# Substitutions in a minibinder designed against a NusG family protein

The target is a transcription termination/antitermination NusG family protein from Massilicoli timonensis.

Target sequence: MNWYILYCLKWKMDKLVKQLNQHDGIDAFVPQLEYYRRDIDGYAYKPLFANYVFVKASIDQRSFDLLLSHMIEVRDDIIAQLKYEEVSALREEEVRLLEQLLDDSHVLRMSKAVLKENRAKVYEGPLKRFEKNIKKVDKHNRLAYLDIAFMNREIQAGLVITG

Starting binder sequence: MDKEIVEVLKEFAEVFMNPEKYDNEALEQKEAEFAEKVKDKTPEEVDAYVAKFRELAKEAEEKRKKQ

Predicted starting complex, target first:
């Protein structure tokens, strides 16, 4: 299974995702962050990575590029394809990180923790495996700042302190 | 083409193609700036600016490889 990343303007992303997903063996998605909104005292969703469309596909890079070239309605909406040093797919460690953080719906869900000796002890949610990586907690916004980066961007994830 | 919009696109392309230097907030800010600049443009005009952006992004990518 190969992972590709396409850069796209925000207002073009939904059409691109829908058309990609019309092809067998293609799973295109925009990873979502579940976050707390203080103004409504409730939860909402927003893109975890701005302007990135993630594509899981069984086909290789050459076949993927050919597929894109035939998608005449959206091919010009693709600004670029992410490539690290001529490698278009994510590094294995980055794939593993995303697979551990995202659920089956491609959402980074809120985690739940209690404070124990001034540290968050996570008992539910994706951050359970990343307790040691939590460097700061914003209780009011229910947000954890992780010492983990993806593409030079620190990962922030929902975290509520319940006890 | 409006030269001010093209300059915004040049800055956006630099941010867009250099994820090692810029964070998600910088990217969102540049896209919002572009969206504001073209809010009164026709769809055909916006498509032309997007095509220009793709060209500038390709140039930025090539410049990055030479460094």
């Amino acid at each position: 299974m190969n992972w590709y990343i396409l850069y796209c303007l925000k207002w073009k992303m939904d059409k691109l995702v829908k058309q990609l997903n019309q092809h067998d063996g293609i799973d295109a998605f925009v990873p979502q962050l579940e976050y707390y909104r203080r103004d409504i005292d409730g939860y909402a969703y927003k893109p975890l990575f701005a302007n990135y469309v993630f594509v899981k596909a069984s086909i290789d890079q050459r076949s993927f590029d050919l597929l894109l070239s035939h998608m005449i309605e959206v091919r010009d909406d693709i600004i670029a394809q992410l490539k690290y040093e001529e490698v278009s797919a994510l590094r294995e460690e980055e794939v593993r990180l995303l697979e551990q953080l995202l659920d089956d719906s491609h959402v980074l869900r809120m985690s739940k923790a209690v404070l124990k000796e001034n540290r968050a002890k996570v008992y539910e949610g994706p951050l359970k495996r990343f307790e040691k990586n939590i460097k700061k907690v914003d209780k009011h916004n229910r947000l954890a700042y992780l010492d983990i980066a993806f593409m030079n961007r620190e990962i922030q994830a929902g975290l509520v302190i319940t006890g | 083409m409006d030269k001010e919009i093209v300059e915004v696109l040049k800055e956006f392309a630099e941010v867009f193609m250099n994820p090692e230097k810029y964070d998600n907030e910088a990217l969102e800010q540049k896209e919002a700036e572009f969206a504001e600049k073209v809010k009164d443009k026709t769809p055909e005009e916006v498509d032309a600016y997007v095509a220009k952006f793709r060209e500038l992004a390709k140039e930025a990518e090539e410049k990055r490889k030479k460094q």

All structures and binding outcomes described here are computed predictions, not experimental measurements.

## Design 1: E28Y

E28, in binder helix 2, packs against target A50. E28Y likely makes the binder looser than the reference (the best design so far, here the starting sequence). The complex cannot be modelled with confidence, so the tyrosine's contacts are unknown. Its ring may be too bulky here, or the lost negative charge may matter.

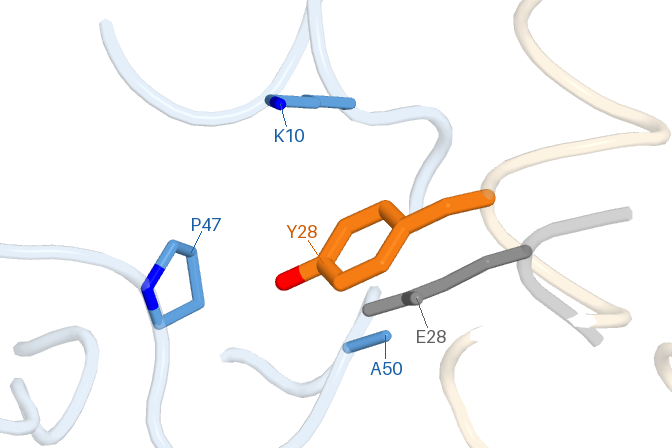
Close-up of E28Y with target K10, P47 and A50, showing the old side chain in gray, the new one in orange and target residues in blue. These views use one predicted model apiece and draw its polar contacts as dashes; the text goes by what most predictions agree on, which may be fewer bonds.

## Design 2: L27V

L27, in binder helix 2, only grazes target A50, N51 and R153. In this binder, L27V is predicted to boost binding, and the design becomes the reference. Valine stays in light contact with A50 and N51 but no longer reaches R153. Since it adds no contact, the shorter side chain may simply fit more easily against this target loop.

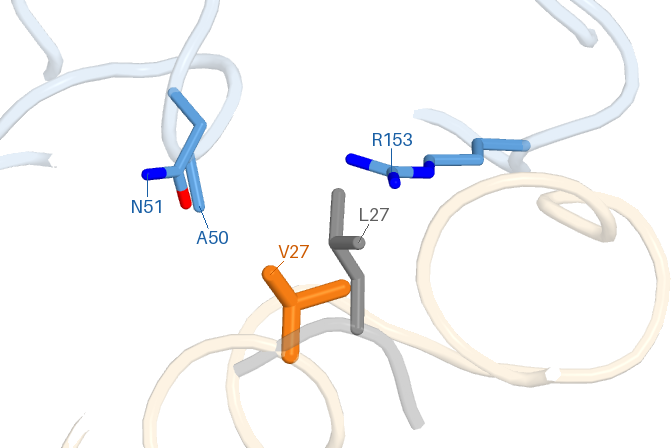
Close-up of L27V with target A50, N51 and R153.

## Design 3: F12L + V50F

F12 in binder helix 1 and V50 in helix 3 both rest on target L9. With F12L + V50F included, the binder is expected to fall far short of the reference. No reliable bound arrangement emerges. Shrinking one side chain while enlarging the other may disrupt the hydrophobic packing around L9, though their effects cannot be separated.

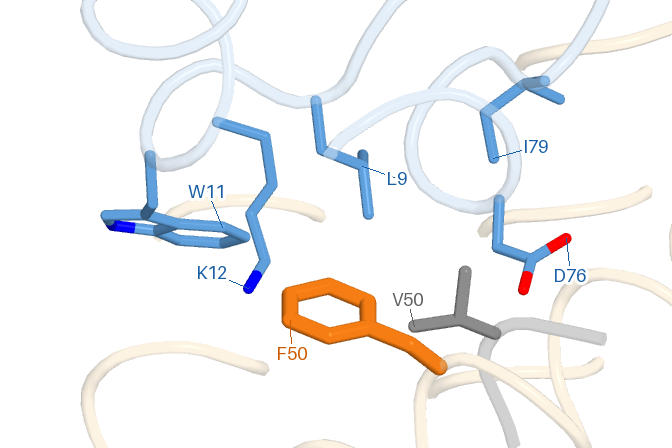
Close-up of V50F with target L9, W11, K12, D76 and I79.

## Design 4: E20I

E20, in the loop following binder helix 1, lies against target N152. In the presence of E20I, predicted binding appears diminished. Isoleucine touches the same residue, so the contacts do not explain the loss. A polar, charged side chain may be better suited to a loop position beside an asparagine.

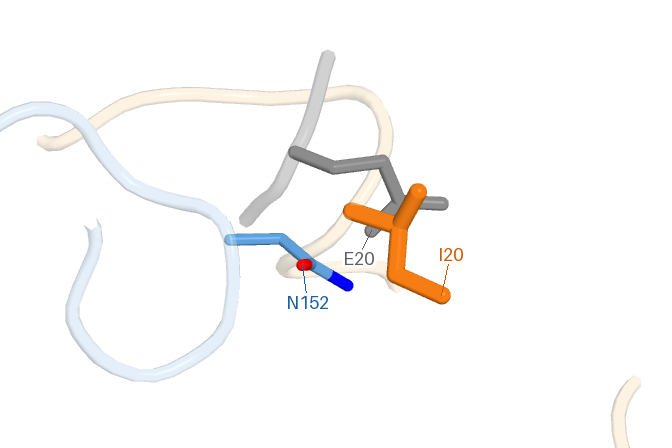
Close-up of E20I with target N152.

## Design 5: F12Y

The ring of binder F12 packs against target L9. When it comes to F12Y, modelled binding gets much worse. The binder's position on the target becomes uncertain. Tyrosine adds only a hydroxyl group, which suggests a snug, nonpolar site with little room or no hydrogen-bond partner for it.

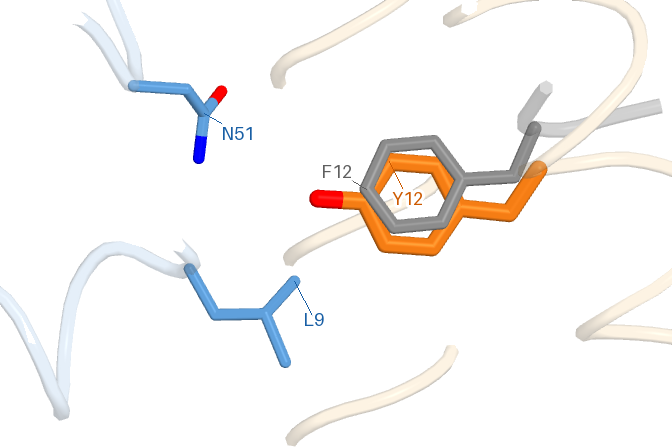
Close-up of F12Y with target L9 and N51.

## Design 6: E28S

Binder E28, which contacts target A50, is now shortened to serine. E28S likely makes the binder looser than the reference. Serine forms a hydrogen bond to target K10 in place of the A50 contact. Since both a large and a small neutral replacement fare worse, glutamate may contribute through its charge, perhaps by attraction to K10.

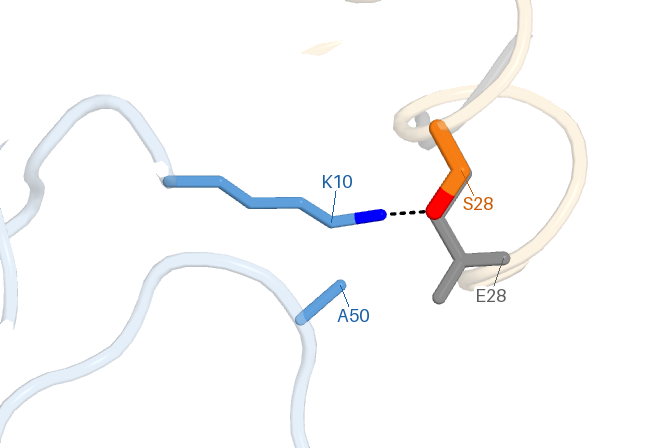
Close-up of E28S with target K10 and A50.

## Design 7: V15I + Q29K

Neither V15 in binder helix 1 nor Q29 in helix 2 has a persistent contact with the target. In this binder, V15I + Q29K is predicted to boost binding greatly, and both substitutions enter the reference.

The new side chains also stay clear of the target, but contacts shift elsewhere. The backbones of binder P19 and Y22 gain hydrogen bonds to target R153, and binder V27 settles against target N51. Binder F16 leaves N51, and binder V50 leaves target L9. The benefit is probably indirect, perhaps through how the helices and their connecting loop sit, and cannot be assigned to either substitution alone.

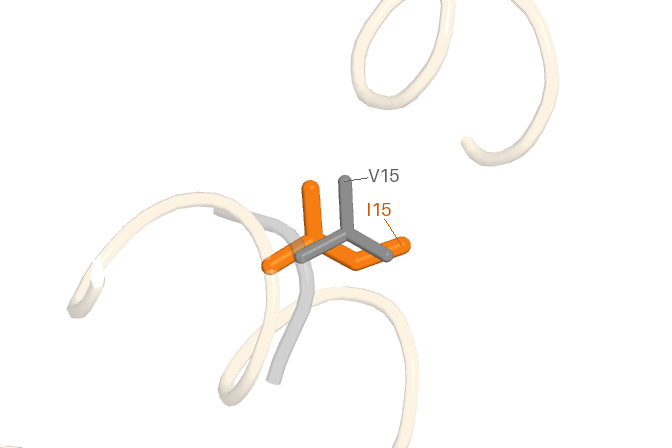
Close-up of V15I, with no target residue near enough to be drawn.

## Design 8: F34I

F34, in binder helix 2, packs against target L9 and W11. As long as F34I is included, the binder is expected to underperform the reference by a wide margin. The model yields no dependable placement on the target. Isoleucine is hydrophobic too, but probably lacks the reach and flat face with which phenylalanine meets the tryptophan.

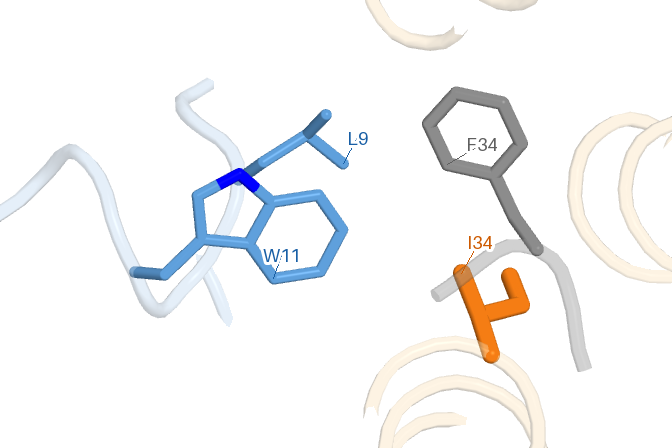
Close-up of F34I with target L9 and W11.

## Design 9: V27I

Binder V27 sits against target A50 and N51. In the presence of V27I, predicted binding appears essentially unaffected, and valine is retained. Isoleucine keeps both contacts. Binder F16 regains target N51, while binder E28, F34 and R54 lose their packing on target A50, L9 and I78, respectively. Valine and isoleucine both branch at the beta carbon, a shape that may suit this site better than that of leucine.

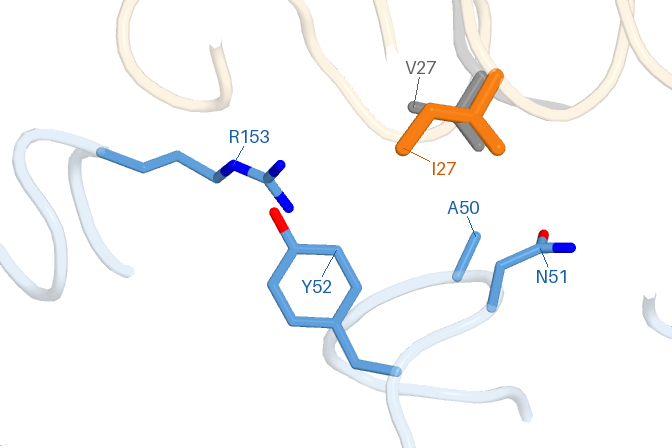
Close-up of V27I with target A50, N51, Y52 and R153.

## Design 10: F16M

F16, in binder helix 1, packs against target Y7 and I79, and its backbone forms a hydrogen bond to Y7. With F16M, modelled binding gets much better, and this design becomes the reference.

Methionine keeps the packing on Y7 and I79 and extends to target A80. Its flexible chain may follow this hydrophobic strand surface more closely than a rigid ring can. The gain comes despite the loss of the hydrogen bond to Y7, the bonds from binder P19 and Y22 to target R153, and the contact of binder E28 with target A50.

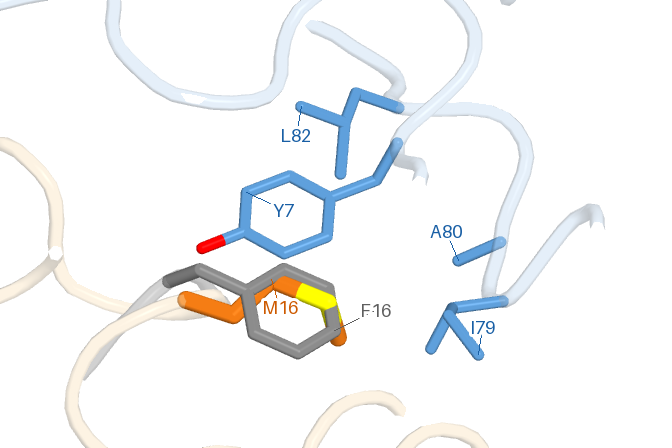
Close-up of F16M with target Y7, I79, A80 and L82.

## Design 11: F53L

F53, in binder helix 3, spans target L9 and I79. F53L likely makes the binder looser than the reference. Leucine reaches only I79, and although binder V50 returns to L9, binder M16 loses target A80. The smaller side chain seems to underfill the space between the two target strands.

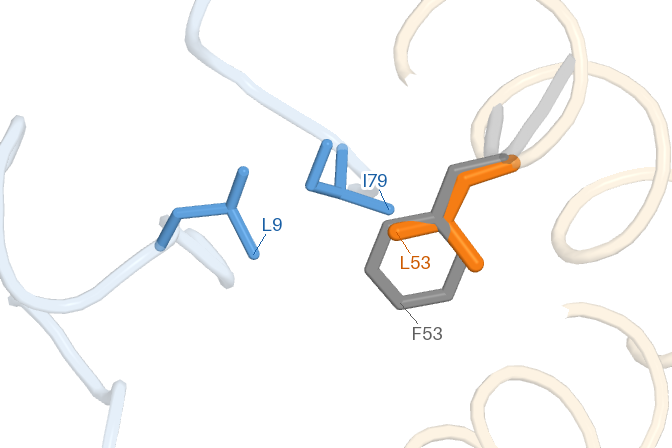
Close-up of F53L with target L9 and I79.

## Design 12: E31D + A35K

In binder helix 2, E31 packs against target L9, K10 and W11 and forms hydrogen bonds to N51 and the K10 backbone. Binder A35 touches target W11. In this binder, E31D + A35K is not predicted to alter binding appreciably, and neither is kept.

Aspartate preserves the hydrogen bonds and the packing on K10 and W11, but falls short of L9. Lysine still lies against W11, while binder M16 loses target A80. The preserved polar bonds may explain the tolerance, although opposing effects of the two substitutions could also cancel.

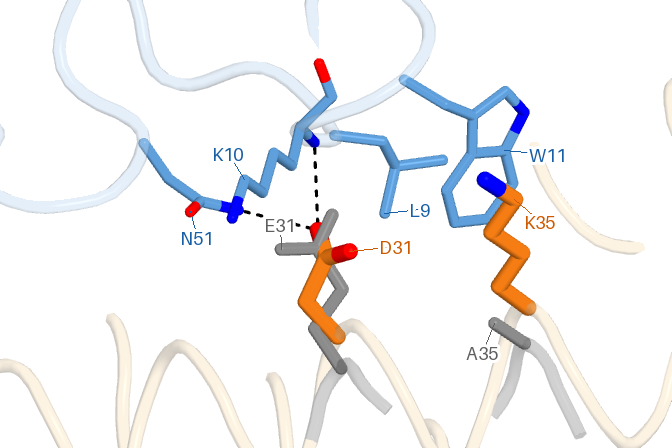
Close-up of E31D + A35K with target L9, K10, W11 and N51.

## Design 13: F53W

Binder F53, which bridges target L9 and I79, is now enlarged. With F53W included, the binder is expected to trail the reference badly. Tryptophan keeps both contacts, but binder F12 loses target Y7 and L9, and binder M16 loses target A80. Renewed backbone hydrogen bonds from binder M16 to target Y7 and binder Y22 to target R153 do not compensate. The larger ring probably crowds its neighbors, so phenylalanine appears to offer the best size of those tried.

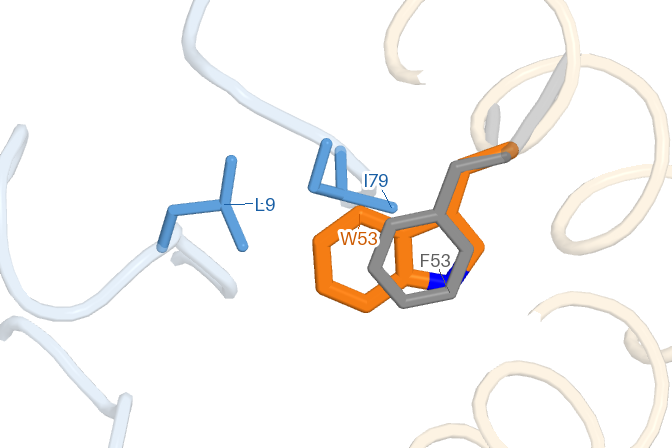
Close-up of F53W with target L9 and I79.

## Design 14: Y22Q

Y22, in the loop between binder helices 1 and 2, only brushes target R153. In the presence of Y22Q, predicted binding appears sharply diminished. Glutamine packs against target Y52 and forms a hydrogen bond to it, and binder M17 reaches target A80. However, binder F12 loses target Y7 and binder M16 loses A80. The tyrosine may matter mainly by supporting the loop and keeping helix 1 in position.

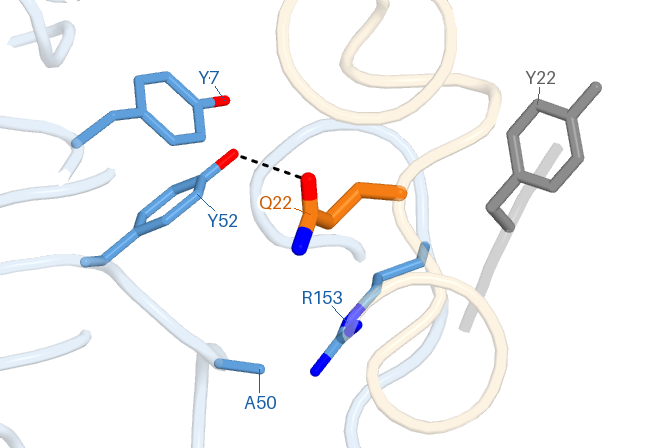
Close-up of Y22Q with target Y7, A50, Y52 and R153.

## Design 15: V27Y

Binder V27, against target A50 and N51, is replaced by a large aromatic residue. When it comes to V27Y, modelled binding gets much worse. Tyrosine keeps those contacts, packs on target Y52 and forms hydrogen bonds to Y52 and R153. Binder M17 gains target Y7, and binder R54 forms a salt bridge with target D76.

As with Y22Q, however, binder F12 loses Y7 and binder M16 loses target A80. The ring may wedge helix 1 out of place, consistent with a site that prefers compact side chains.

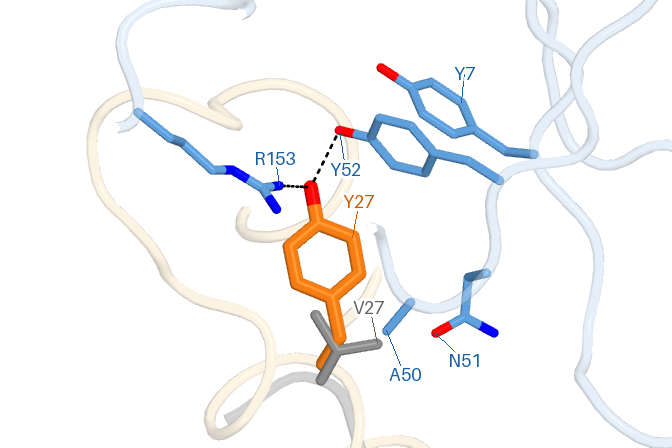
Close-up of V27Y with target Y7, A50, N51, Y52 and R153.

## Design 16: F34M + R54Q

Binder F34 rests on target W11. R54, in binder helix 3, packs along target D76, I78 and I79 and forms a hydrogen bond to the D76 backbone. F34M + R54Q likely makes the binder far looser than the reference. No trustworthy model of the complex is obtained. Losing the ring could suffice, given the F34I result, but losing arginine's length and charge may also contribute.

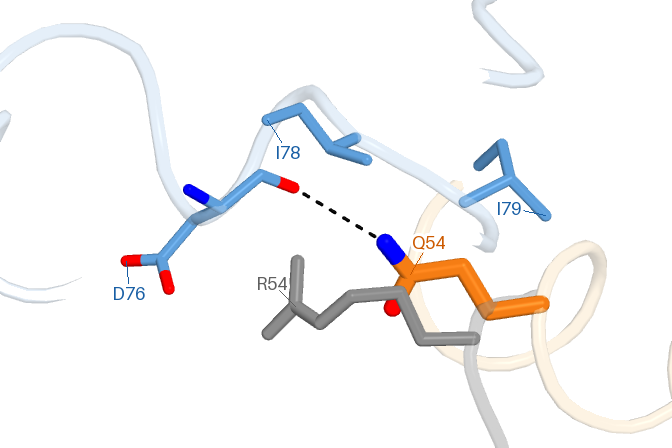
Close-up of R54Q with target D76, I78 and I79.

## Design 17: R54H + E61D

In binder helix 3, R54 lies along target D76, I78 and I79, while E61 makes only glancing contact with target K83. In this binder, R54H + E61D is predicted to reduce binding severely.

Histidine retains the hydrogen bond to the D76 backbone but packs only on I79, and aspartate has no lasting target contact. Binder M16, A35 and F53 lose target A80, W11 and L9, respectively. Binder M17, Y22 and E28 gain contacts with target A80, R153 and A50, in that order. Histidine's shorter reach is a plausible cause, but its effect is not isolated.

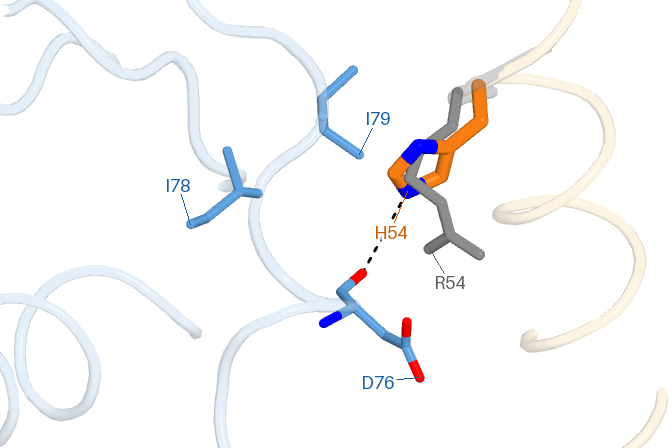
Close-up of R54H with target D76, I78 and I79.

## Design 18: E61M

Binder E61 sits at the edge of the interface, just within reach of target K83. With E61M included, the binder is expected to track the reference closely, and glutamate is retained. Methionine instead skims target A80 and Q81. The charge at this position seems dispensable, which points tentatively to R54H as the larger problem in design 17.

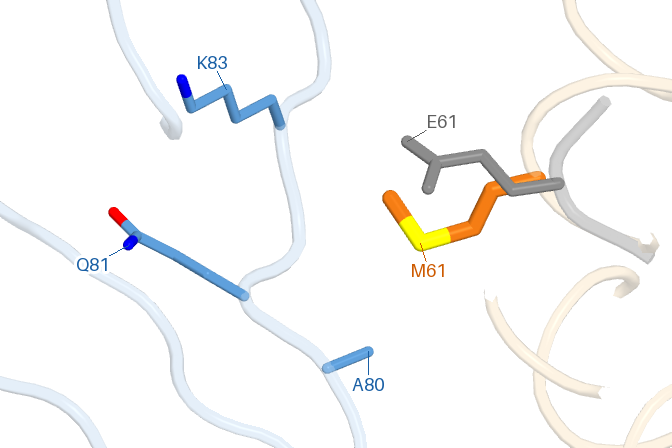
Close-up of E61M with target A80, Q81 and K83.

## Design 19: F12H + R54A

Binder F12 packs against target Y7 and L9, and binder R54 against target D76, I78 and I79. In the presence of F12H + R54A, predicted binding appears greatly diminished. The binder cannot be placed with confidence. Histidine brings polarity to a hydrophobic site and alanine removes nearly all of the arginine side chain, so either or both could be responsible.

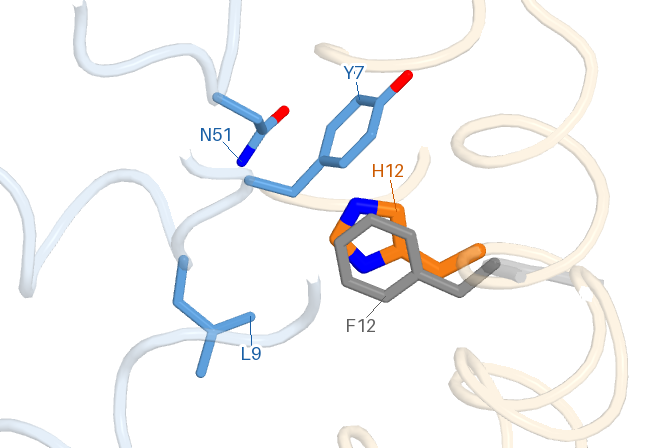
Close-up of F12H with target Y7, L9 and N51.

## The final design: V15I + F16M + L27V + Q29K

The best design overall is design 10. It is predicted to bind far better than the starting sequence, and its interface is modelled with confidence.

Final binder sequence: MDKEIVEVLKEFAEIMMNPEKYDNEAVEKKEAEFAEKVKDKTPEEVDAYVAKFRELAKEAEEKRKKQ

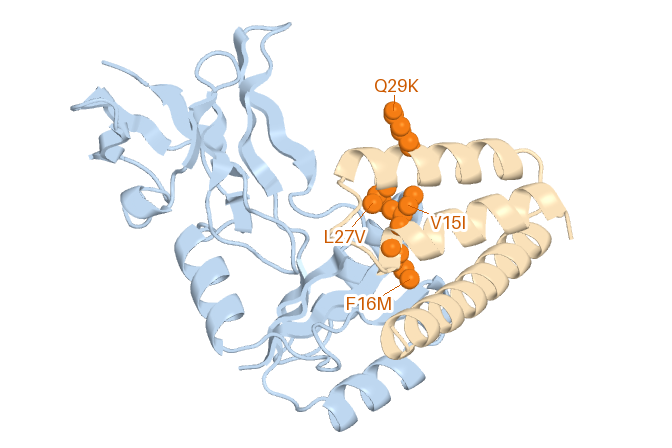
The whole final complex, with the target in pale blue, the binder in pale orange and the side chains that differ from the start as orange spheres.

## What the predictions favor against this target

The predictions favor closely fitted hydrophobic side chains over target Y7, L9, W11, I79 and A80. In the binder, these are phenylalanine at positions 12, 34 and 53 and a flexible methionine at 16. Binder position 27, against target A50 and N51, is best served by valine or isoleucine.

Polar contacts surround this patch. Binder E31 bonds to target N51 and the K10 backbone, as aspartate also can. Arginine is the safest choice at binder position 54, beside target D76, although it is never changed alone. Binder N24 bonds to target R153 and the backbone of P47, L48 and A50, and binder K65 pairs with target E86, but neither is varied. The models also favor keeping binder E20, Y22 and E28 and the indirectly acting pair I15 and K29, while position 61 tolerates methionine.

The predictions argue against a polar ring at binder position 12, loss of the ring at 34, a smaller or larger residue at 53, and an aromatic residue at 27. Additional hydrogen bonds are not enough in themselves, since the designs that gain them while binder F12 and M16 lose packing on the target strands are all predicted to bind much worse.